# Editing a nanobody against a putative ABC transporter ATP-binding protein

The target is a putative ABC transport system ATP-binding protein from Desulfovibrionaceae.

Target sequence: MTDTSLISLKDITREYVQGDNVTKVLRGVTLDILQNSFVALTGSSGSGKSTLLHILGLLDRPTAGTYTLNGSLVGTMDDDELSGLRNASFGFVFQSFYLVPYISALENVLLPGLYGPESRKALTERAEDLLNRVGLGDRSSFRPSQLSGGQQQRVALARALINRPSIIFADEPTGQLDSSTSTEIMELLSKIHDVGKTVVIVTHDEDTAAYASTHIHLTDGRIADV

Starting nanobody, numbered sequentially along the chain: QVQLQESGGGLVQAGGSLRLSCAASGNISRYFYAGWYRQAPGKERELVAGILSIGTTFYADSVKGRFTISRDNAKNTVYLQMNSLKPEDTAVYYCAVARDFYLMPLEGYMYWGQGTQVTVSS

Folding the sequences together gives this model.
Amino acid sequence: MTDTSLISLKDITREYVQGDNVTKVLRGVTLDILQNSFVALTGSSGSGKSTLLHILGLLDRPTAGTYTLNGSLVGTMDDDELSGLRNASFGFVFQSFYLVPYISALENVLLPGLYGPESRKALTERAEDLLNRVGLGDRSSFRPSQLSGGQQQRVALARALINRPSIIFADEPTGQLDSSTSTEIMELLSKIHDVGKTVVIVTHDEDTAAYASTHIHLTDGRIADV
Amino acid sequence: QVQLQESGGGLVQAGGSLRLSCAASGNISRYFYAGWYRQAPGKERELVAGILSIGTTFYADSVKGRFTISRDNAKNTVYLQMNSLKPEDTAVYYCAVARDFYLMPLEGYMYWGQGTQVTVSS
Repeated sequence: MTDTSLISLKDITREYVQGDNVTKVLRGVTLDILQNSFVALTGSSGSGKSTLLHILGLLDRPTAGTYTLNGSLVGTMDDDELSGLRNASFGFVFQSFYLVPYISALENVLLPGLYGPESRKALTERAEDLLNRVGLGDRSSFRPSQLSGGQQQRVALARALINRPSIIFADEPTGQLDSSTSTEIMELLSKIHDVGKTVVIVTHDEDTAAYASTHIHLTDGRIADV
Repeated sequence: QVQLQESGGGLVQAGGSLRLSCAASGNISRYFYAGWYRQAPGKERELVAGILSIGTTFYADSVKGRFTISRDNAKNTVYLQMNSLKPEDTAVYYCAVARDFYLMPLEGYMYWGQGTQVTVSS
């Protein structure tokens, strides 16, 4: 049971149709993600790794195949159920940070919590604590335009934690950062994993992938043999 | 699934006002985020204003104080009141909605309207 899959994918495909053109991005992906693991999804540009991460994170639906989360099939869930599950179980960090412009770092961190039942006061206190833990306690009132890329990613990481998710998904989390800042962000992700979270990253960078203990390589929309 | 239709665009003189409407085909209250975006010829689409289901609003600096976003869940409509219009506000304006926060930054997973032209003459 401790080796039981947290996420189980079987024969997952993803296709995009524009007129008569069909682009097959995922071509039958079967994989398991174990609870409390640190997983790196690797592959070249165009391999389908970001598309796979979006499916794993319930940001996108597969064209075909099955997805099981904690033993429950998610493919039969409606949009309300998927949104509830995504909001409660997952945190996300993206290459482009995707901070809401024109509002503060603190407001950015608490935003995913506004979807849930907690009071604004409780969320604000937790958001301030999370910003302190990522080293930005003195910059909670700053807007994204006043923050470096590394500081913006620290805000995004705090944001990913606001709902106490069990799984963190990170899509190229260091792709816009220099090497020393990249190391700092990956060390923060490692600390998050060390306290019991499952971490799944997508990256093409070998140094970033080395932080993960489990490696899954994609080539042309399929899992490649190691 | 939801279809969005913008209306209320047109030609207006500088200093004038327009109210854009974005009518949704379904229950807009199920969407965490609604936003207005604009794209001028030869430029990238940019965020103008956003509103969250809990009422929180935010605005681009270039429009702050002049534009007001609102939503009316009973009418399944999102509005953009544009006051003190400038020639620089000339663009096609699009509304968009996202089901929840995590889909909001991913433009390919948002639902978009077809756009309405706003032209501000000097």

Every binding verdict here is computed from the interface of a predicted structure, and nothing is measured.

## Design 1: I54→L, R99→K, P105→G

In the starting nanobody, our first baseline, I54 rests on target L114, R99 on target D80 and S83, and P105 on target Y98. Editing all three yields a binder predicted to grip about as firmly, so the baseline stays. L54 and G105 only graze the target, while K99 keeps the D80 salt bridge, which may cushion the change.

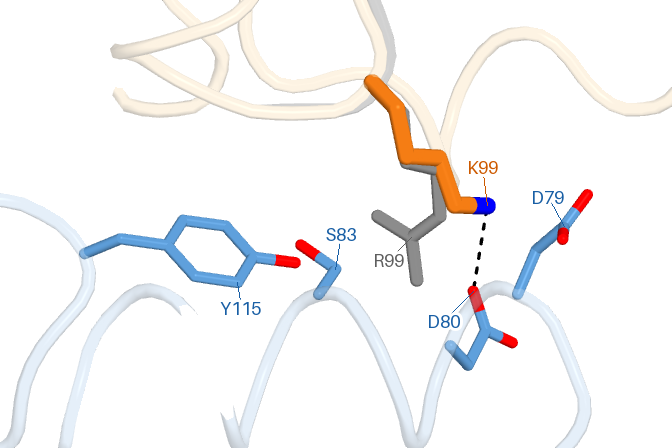
R99→K near target D79, D80 and S83, with the old side chain gray, the new one orange and target residues blue. In every panel, a dashed line is a polar contact in that particular model; the discussion ignores those that don't recur across predictions.

## Design 2: R30→S, Y102→I

Binder R30 pairs with target D80, and binder Y102 lies against target R86, F92 and P112. Against the baseline, these edits likely tie on binding and are set aside. S30 loses the salt bridge, which appears dispensable, and I102 still meets target R86 and F92.

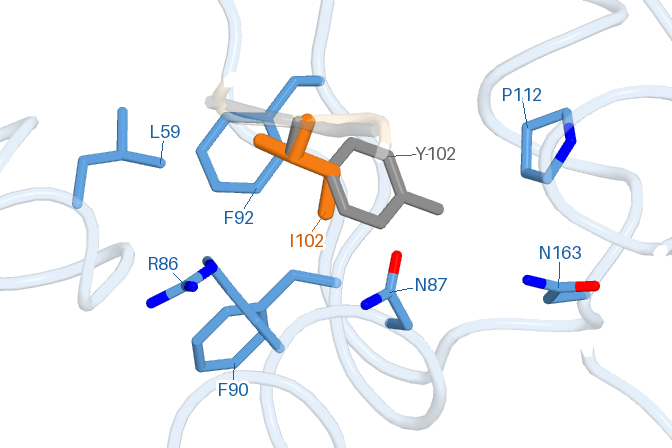
Y102→I beside target R86, N87 and F92.

## Design 3: L103→Q, P105→I, Y109→R

In CDR3, L103 touches target L59 and R86, P105 target Y98, and Y109 target H54, L59 and D60. I'd call this trio a predicted winner for binding, and it becomes the baseline. Q103 lets go, but I105 adds target F94. R109 keeps a hydrogen bond to target H54, adds one to the L59 backbone and forms a salt bridge with D60. Either gain could explain the result.

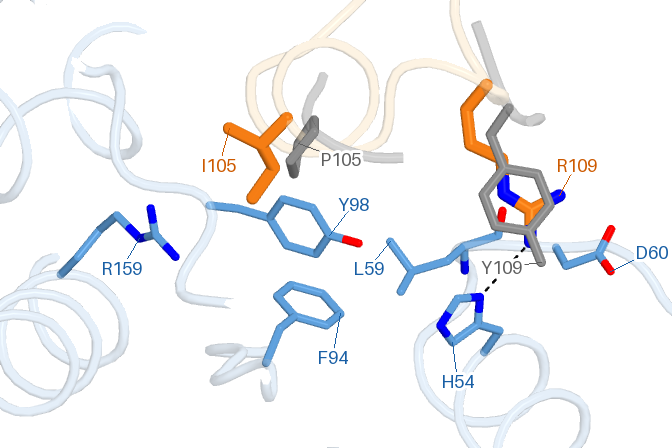
Y109→R and P105→I with target H54, L59, D60, F94 and Y98.

## Design 4: L52→R, Y102→R

L52 in CDR2 brushes target L111 and L114, while binder Y102 sits on target R86 and F92. In the prediction, the two arginines seem strongly unfavorable to binding and are dropped. There is no reliable pose to inspect, but I suspect positive charge fits poorly beside those leucines or R86.

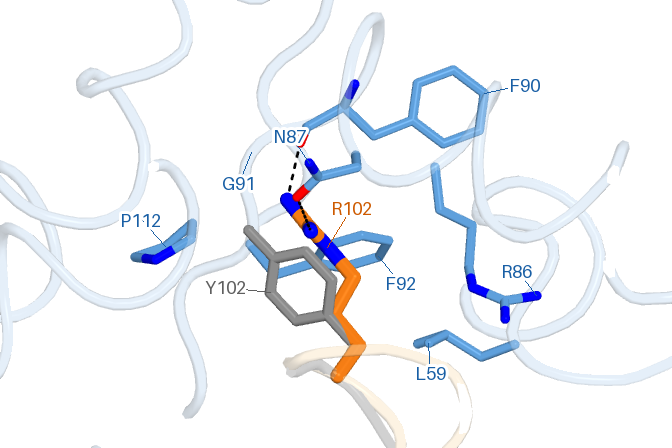
Y102→R near target R86 and F92.

## Design 5: I54→M, T56→F

In CDR2, I54 contacts target L114, and T56 hardly reaches target R120. The edits yield a binder predicted to grip more firmly, our new baseline. M54 stays on L114, while F56 spreads across target E107, L111 and R120. The ring probably covers surface that threonine cannot, though its effect is not isolated.

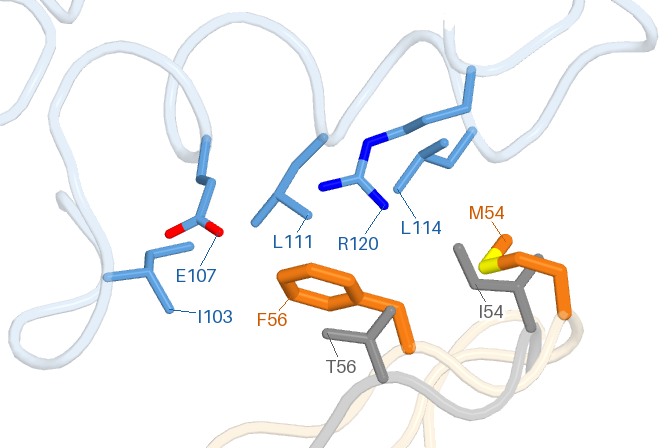
T56→F and I54→M against target E107, L111, L114 and R120.

## Design 6: F56→W, I105→W, R109→Y

F56 occupies that new patch, I105 contacts target F94 and Y98, and R109 pairs with target D60. Against the baseline, this set likely loses on binding and is discarded. Both tryptophans find new neighbors, but W56 leaves target R120, W105 leaves F94, and Y109 cannot form the salt bridge. Extra bulk apparently fails to repay those losses.

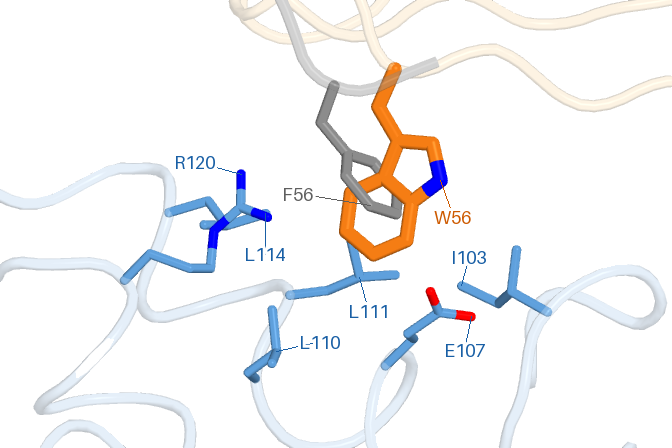
F56→W among target I103, E107, L110, L111 and L114.

## Design 7: F32→L, R99→P, Y102→F

F32 in CDR1 touches target L114 and Y115, R99 pairs with target D79 and D80, and binder Y102 hydrogen-bonds to the target's F92 backbone. I'd call the combination a predicted loser for binding, so the baseline holds. L32 keeps only Y115, P99 loses both salt bridges, and F102 lacks the bonding hydroxyl. Any of these could matter.

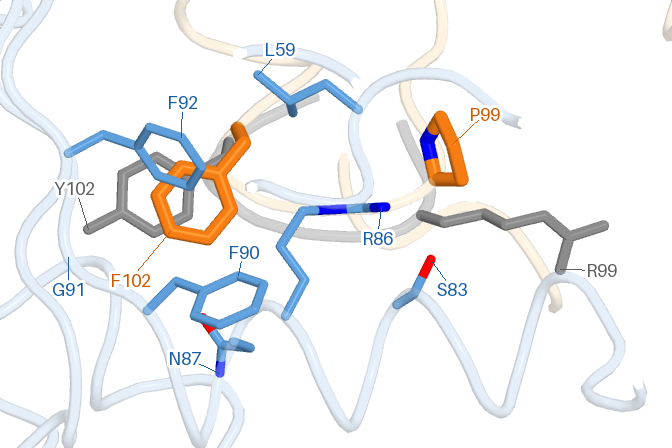
Y102→F and R99→P with target S83, R86 and F92.

## Design 8: Y59→L, F101→Q, Y102→M, R109→I

Binder Y59 grazes the target's Y102, and F101 nestles against target L111, P112 and R159. Binder Y102 and R109 bond to target F92 and D60, respectively. As modelled, these edits seem unfavorable to binding and are not kept. Q101 loses R159, M102 packs without the backbone bond, and I109 nearly disengages. Lost polar bonds, or an amide on a greasy patch, may be responsible.

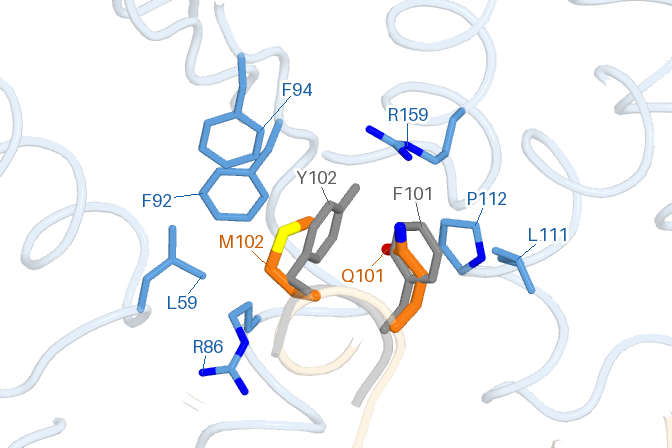
Y102→M and F101→Q near target F92, L111, P112 and R159.

## Design 9: D100→V, R109→K

D100 bonds to target S83 and R86, and R109 to target H54, D60 and the L59 backbone. The edits yield a binder expected to grip less firmly, leaving the baseline unchanged. V100 merely packs, and K109 keeps the salt bridge but neither hydrogen bond. This suggests that polar bonding matters at one or both sites.

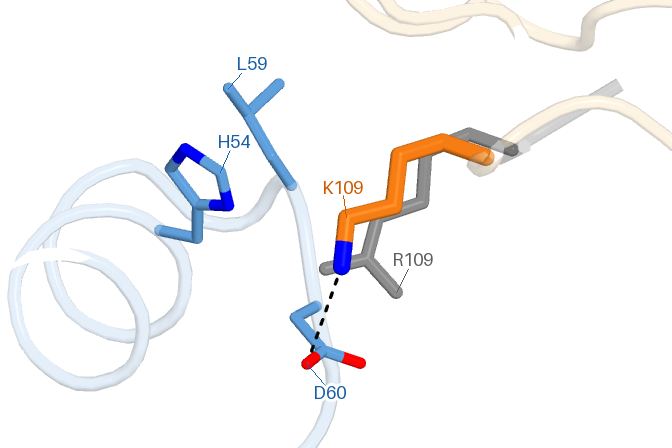
R109→K beside target H54, L59 and D60.

## Design 10: M54→I, F56→T, Q103→N, I105→L

M54 and F56 cover the target helix bearing L111 and L114, Q103 skims target R86, and I105 meets target F94 and Y98. Against the baseline, this design likely loses on binding and is dropped. N103 gains a hydrogen bond to R86, but T56 disengages and L105 misses F94, so lost packing is a plausible cause.

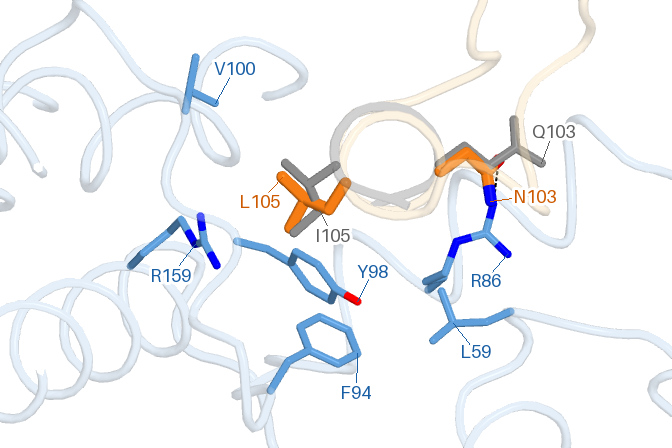
I105→L and Q103→N with target R86, F94 and Y98.

## Design 11: I28→L, S53→R, M54→V, Q103→E

I28 and S53 have no lasting contacts, M54 touches target L114, and Q103 skims target R86. I'd call these edits a predicted winner for binding, and all four enter the baseline. L28 stays clear, R53 brushes target Y115, and V54 keeps L114. E103 forms a salt bridge with R86, while binder D100 gains a hydrogen bond to target N87. That polar network may help, though no edit is tested alone.

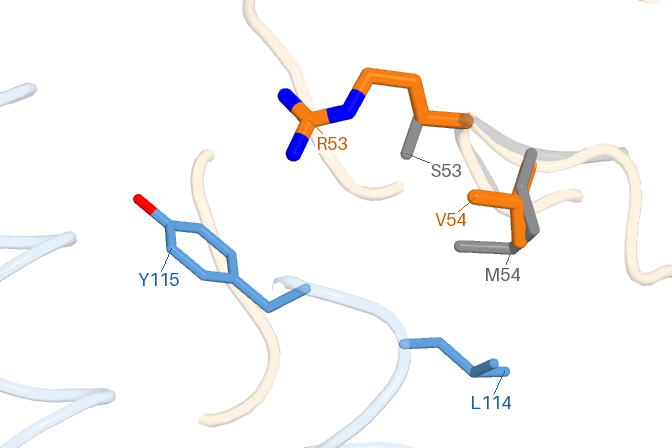
M54→V and S53→R beside target L114 and Y115.

## Design 12: F56→T, I105→F, G108→R, M110→R

F56 now spans target I103, E107, L111, L114 and R120, and I105 holds target F94 and Y98. Binder G108 and M110 have no steady partners. In the model, the set seems unfavorable to binding, so the baseline stays. R108 bonds to target H54 and R110 remains free, but T56 largely vacates its patch and F105 trades F94 for target V100. The packing losses probably dominate.

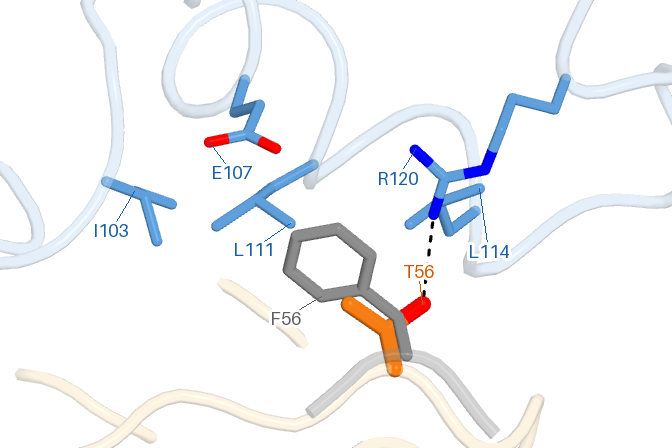
F56→T facing target I103, E107, L111, L114 and R120.

## Design 13: Y33→F, V54→I, F56→T

Y33 makes no stable contact, V54 touches target L114, and F56 covers its broad patch. The edits yield a binder predicted to grip less firmly and are discarded. F33 and I54 behave like their predecessors, whereas T56 only grazes target R120, making the missing ring my main suspect.

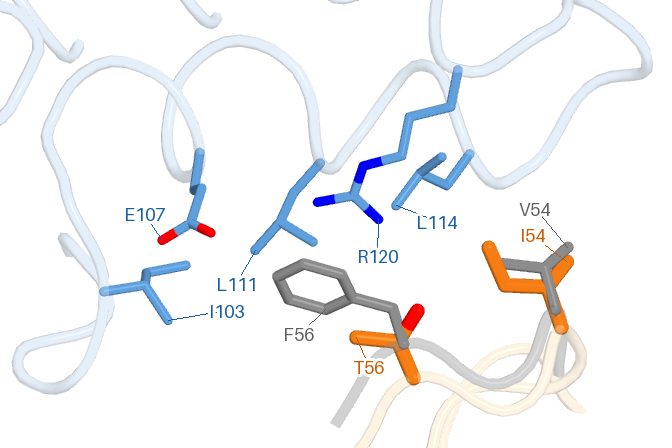
F56→T and V54→I near target L111, L114 and R120.

## Design 14: A34→V, I105→F, E107→S, R109→Y

Binder A34 and E107 lack steady contacts, I105 meets target F94 and Y98, and R109 pairs with target D60. Against the baseline, this set likely loses on binding and is not kept. F105 again misses F94, as does binder L106. Y109 still bonds to target H54 but loses D60 and the L59 backbone bond. Either site could account for the decline.

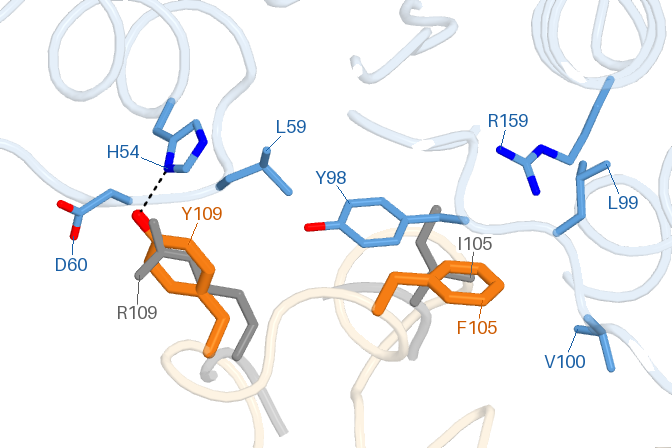
R109→Y and I105→F with target H54, D60, Y98 and V100.

## Design 15: F56→I, E103→K, R109→Y

F56 lies across the patch around target L111, while E103 and R109 pair with target R86 and D60. I'd call these edits roughly neutral for predicted binding, and the baseline stands. I56 retains only target L114 and R120, and both salt bridges go. K103 bonds to the target's L59 backbone but sits near the like charge of R86. The contacts don't explain the tie.

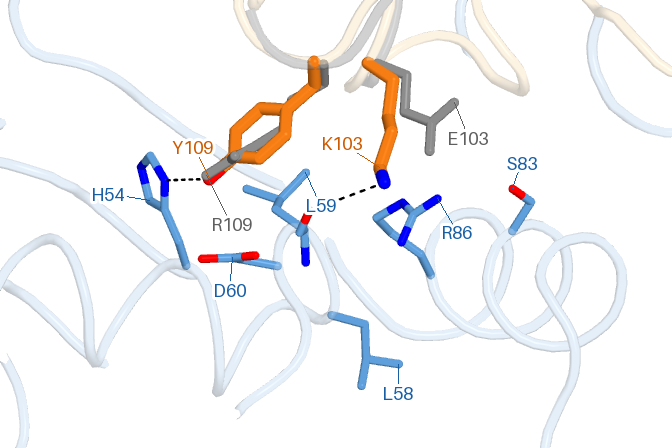
R109→Y and E103→K near target H54, L59, D60 and R86.

## Design 16: Y102→D, L106→G

Binder Y102 rests on target R86 and F92, and L106 on target L59, F94 and Y98. The pair seems inconsequential for predicted binding and is set aside. G106 gives up nearly all its packing, but D102 adds a salt bridge to R86 and binder E107 hydrogen-bonds to Y98, perhaps compensating.

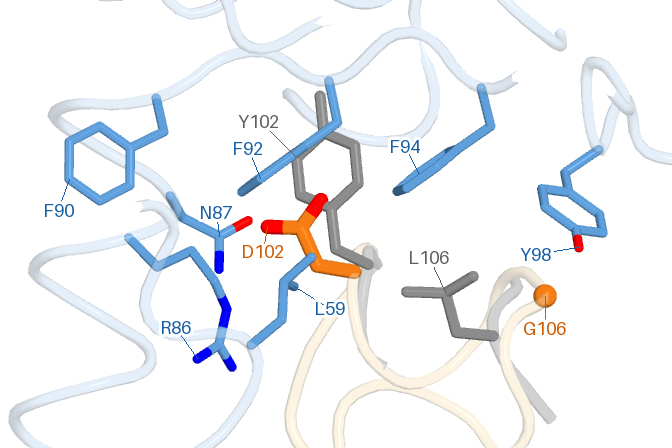
Y102→D and L106→G with target R86, F92, F94 and Y98.

## Design 17: F101→L, L106→I

F101 contacts target L111, P112 and R159, and L106 contacts target L59, F94 and Y98. The edits yield a binder expected to grip about as firmly, so the baseline remains. L101 keeps L111 and P112, and I106 keeps its neighbors. Hydrophobic replacements seem adequate, even though binder E103 loses its salt bridge and I105 slips off F94.

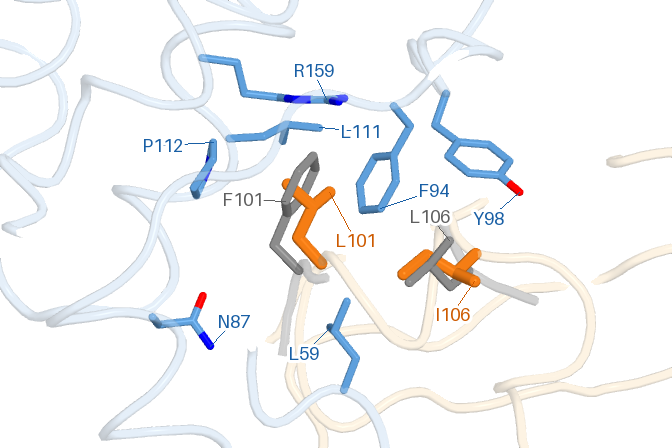
F101→L and L106→I among target L59, F94, Y98, L111 and P112.

## The final design and what the target wants

Design 11 is the best overall, with far better predicted binding than the start. It carries I28→L, S53→R, I54→V, T56→F, L103→E, P105→I and Y109→R.

Final sequence: QVQLQESGGGLVQAGGSLRLSCAASGNLSRYFYAGWYRQAPGKERELVAGILRVGFTFYADSVKGRFTISRDNAKNTVYLQMNSLKPEDTAVYYCAVARDFYEMILEGRMYWGQGTQVTVSS

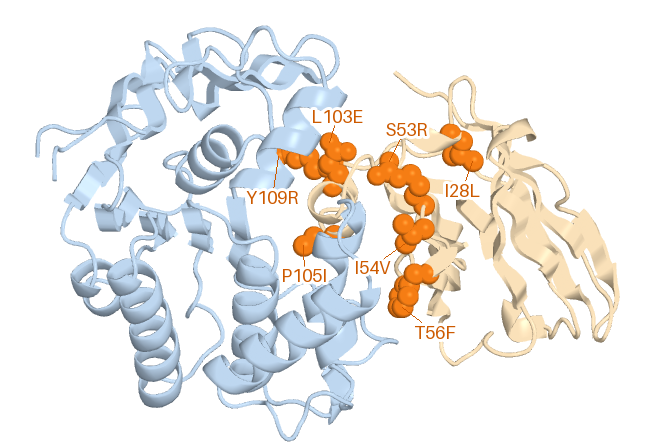
The final complex, with the target pale blue, the binder pale orange and side chains changed from the start as orange spheres.

The predictions favor an interface carried by CDR2 and CDR3. In CDR2, that means phenylalanine at 56 over the patch around target L111, with an aliphatic residue at 54 on target L114. In CDR3, they favor a hydrophobic side chain at 101 and isoleucine at 105, reaching target F94 and Y98.

Around this packing, they favor complementary charges: R99 toward target D79 and D80, D100 and E103 toward target R86, and R109 toward target D60. These preferences come from combined edits, and designs lacking the bridges at 103 or 109 can still tie. Binder positions 102 and 106 also allow some variety.

The predictions argue against threonine at 56, aromatics at 105, stripping the charges from 99 or 100 and, above all, placing arginines at 52 and 102 together.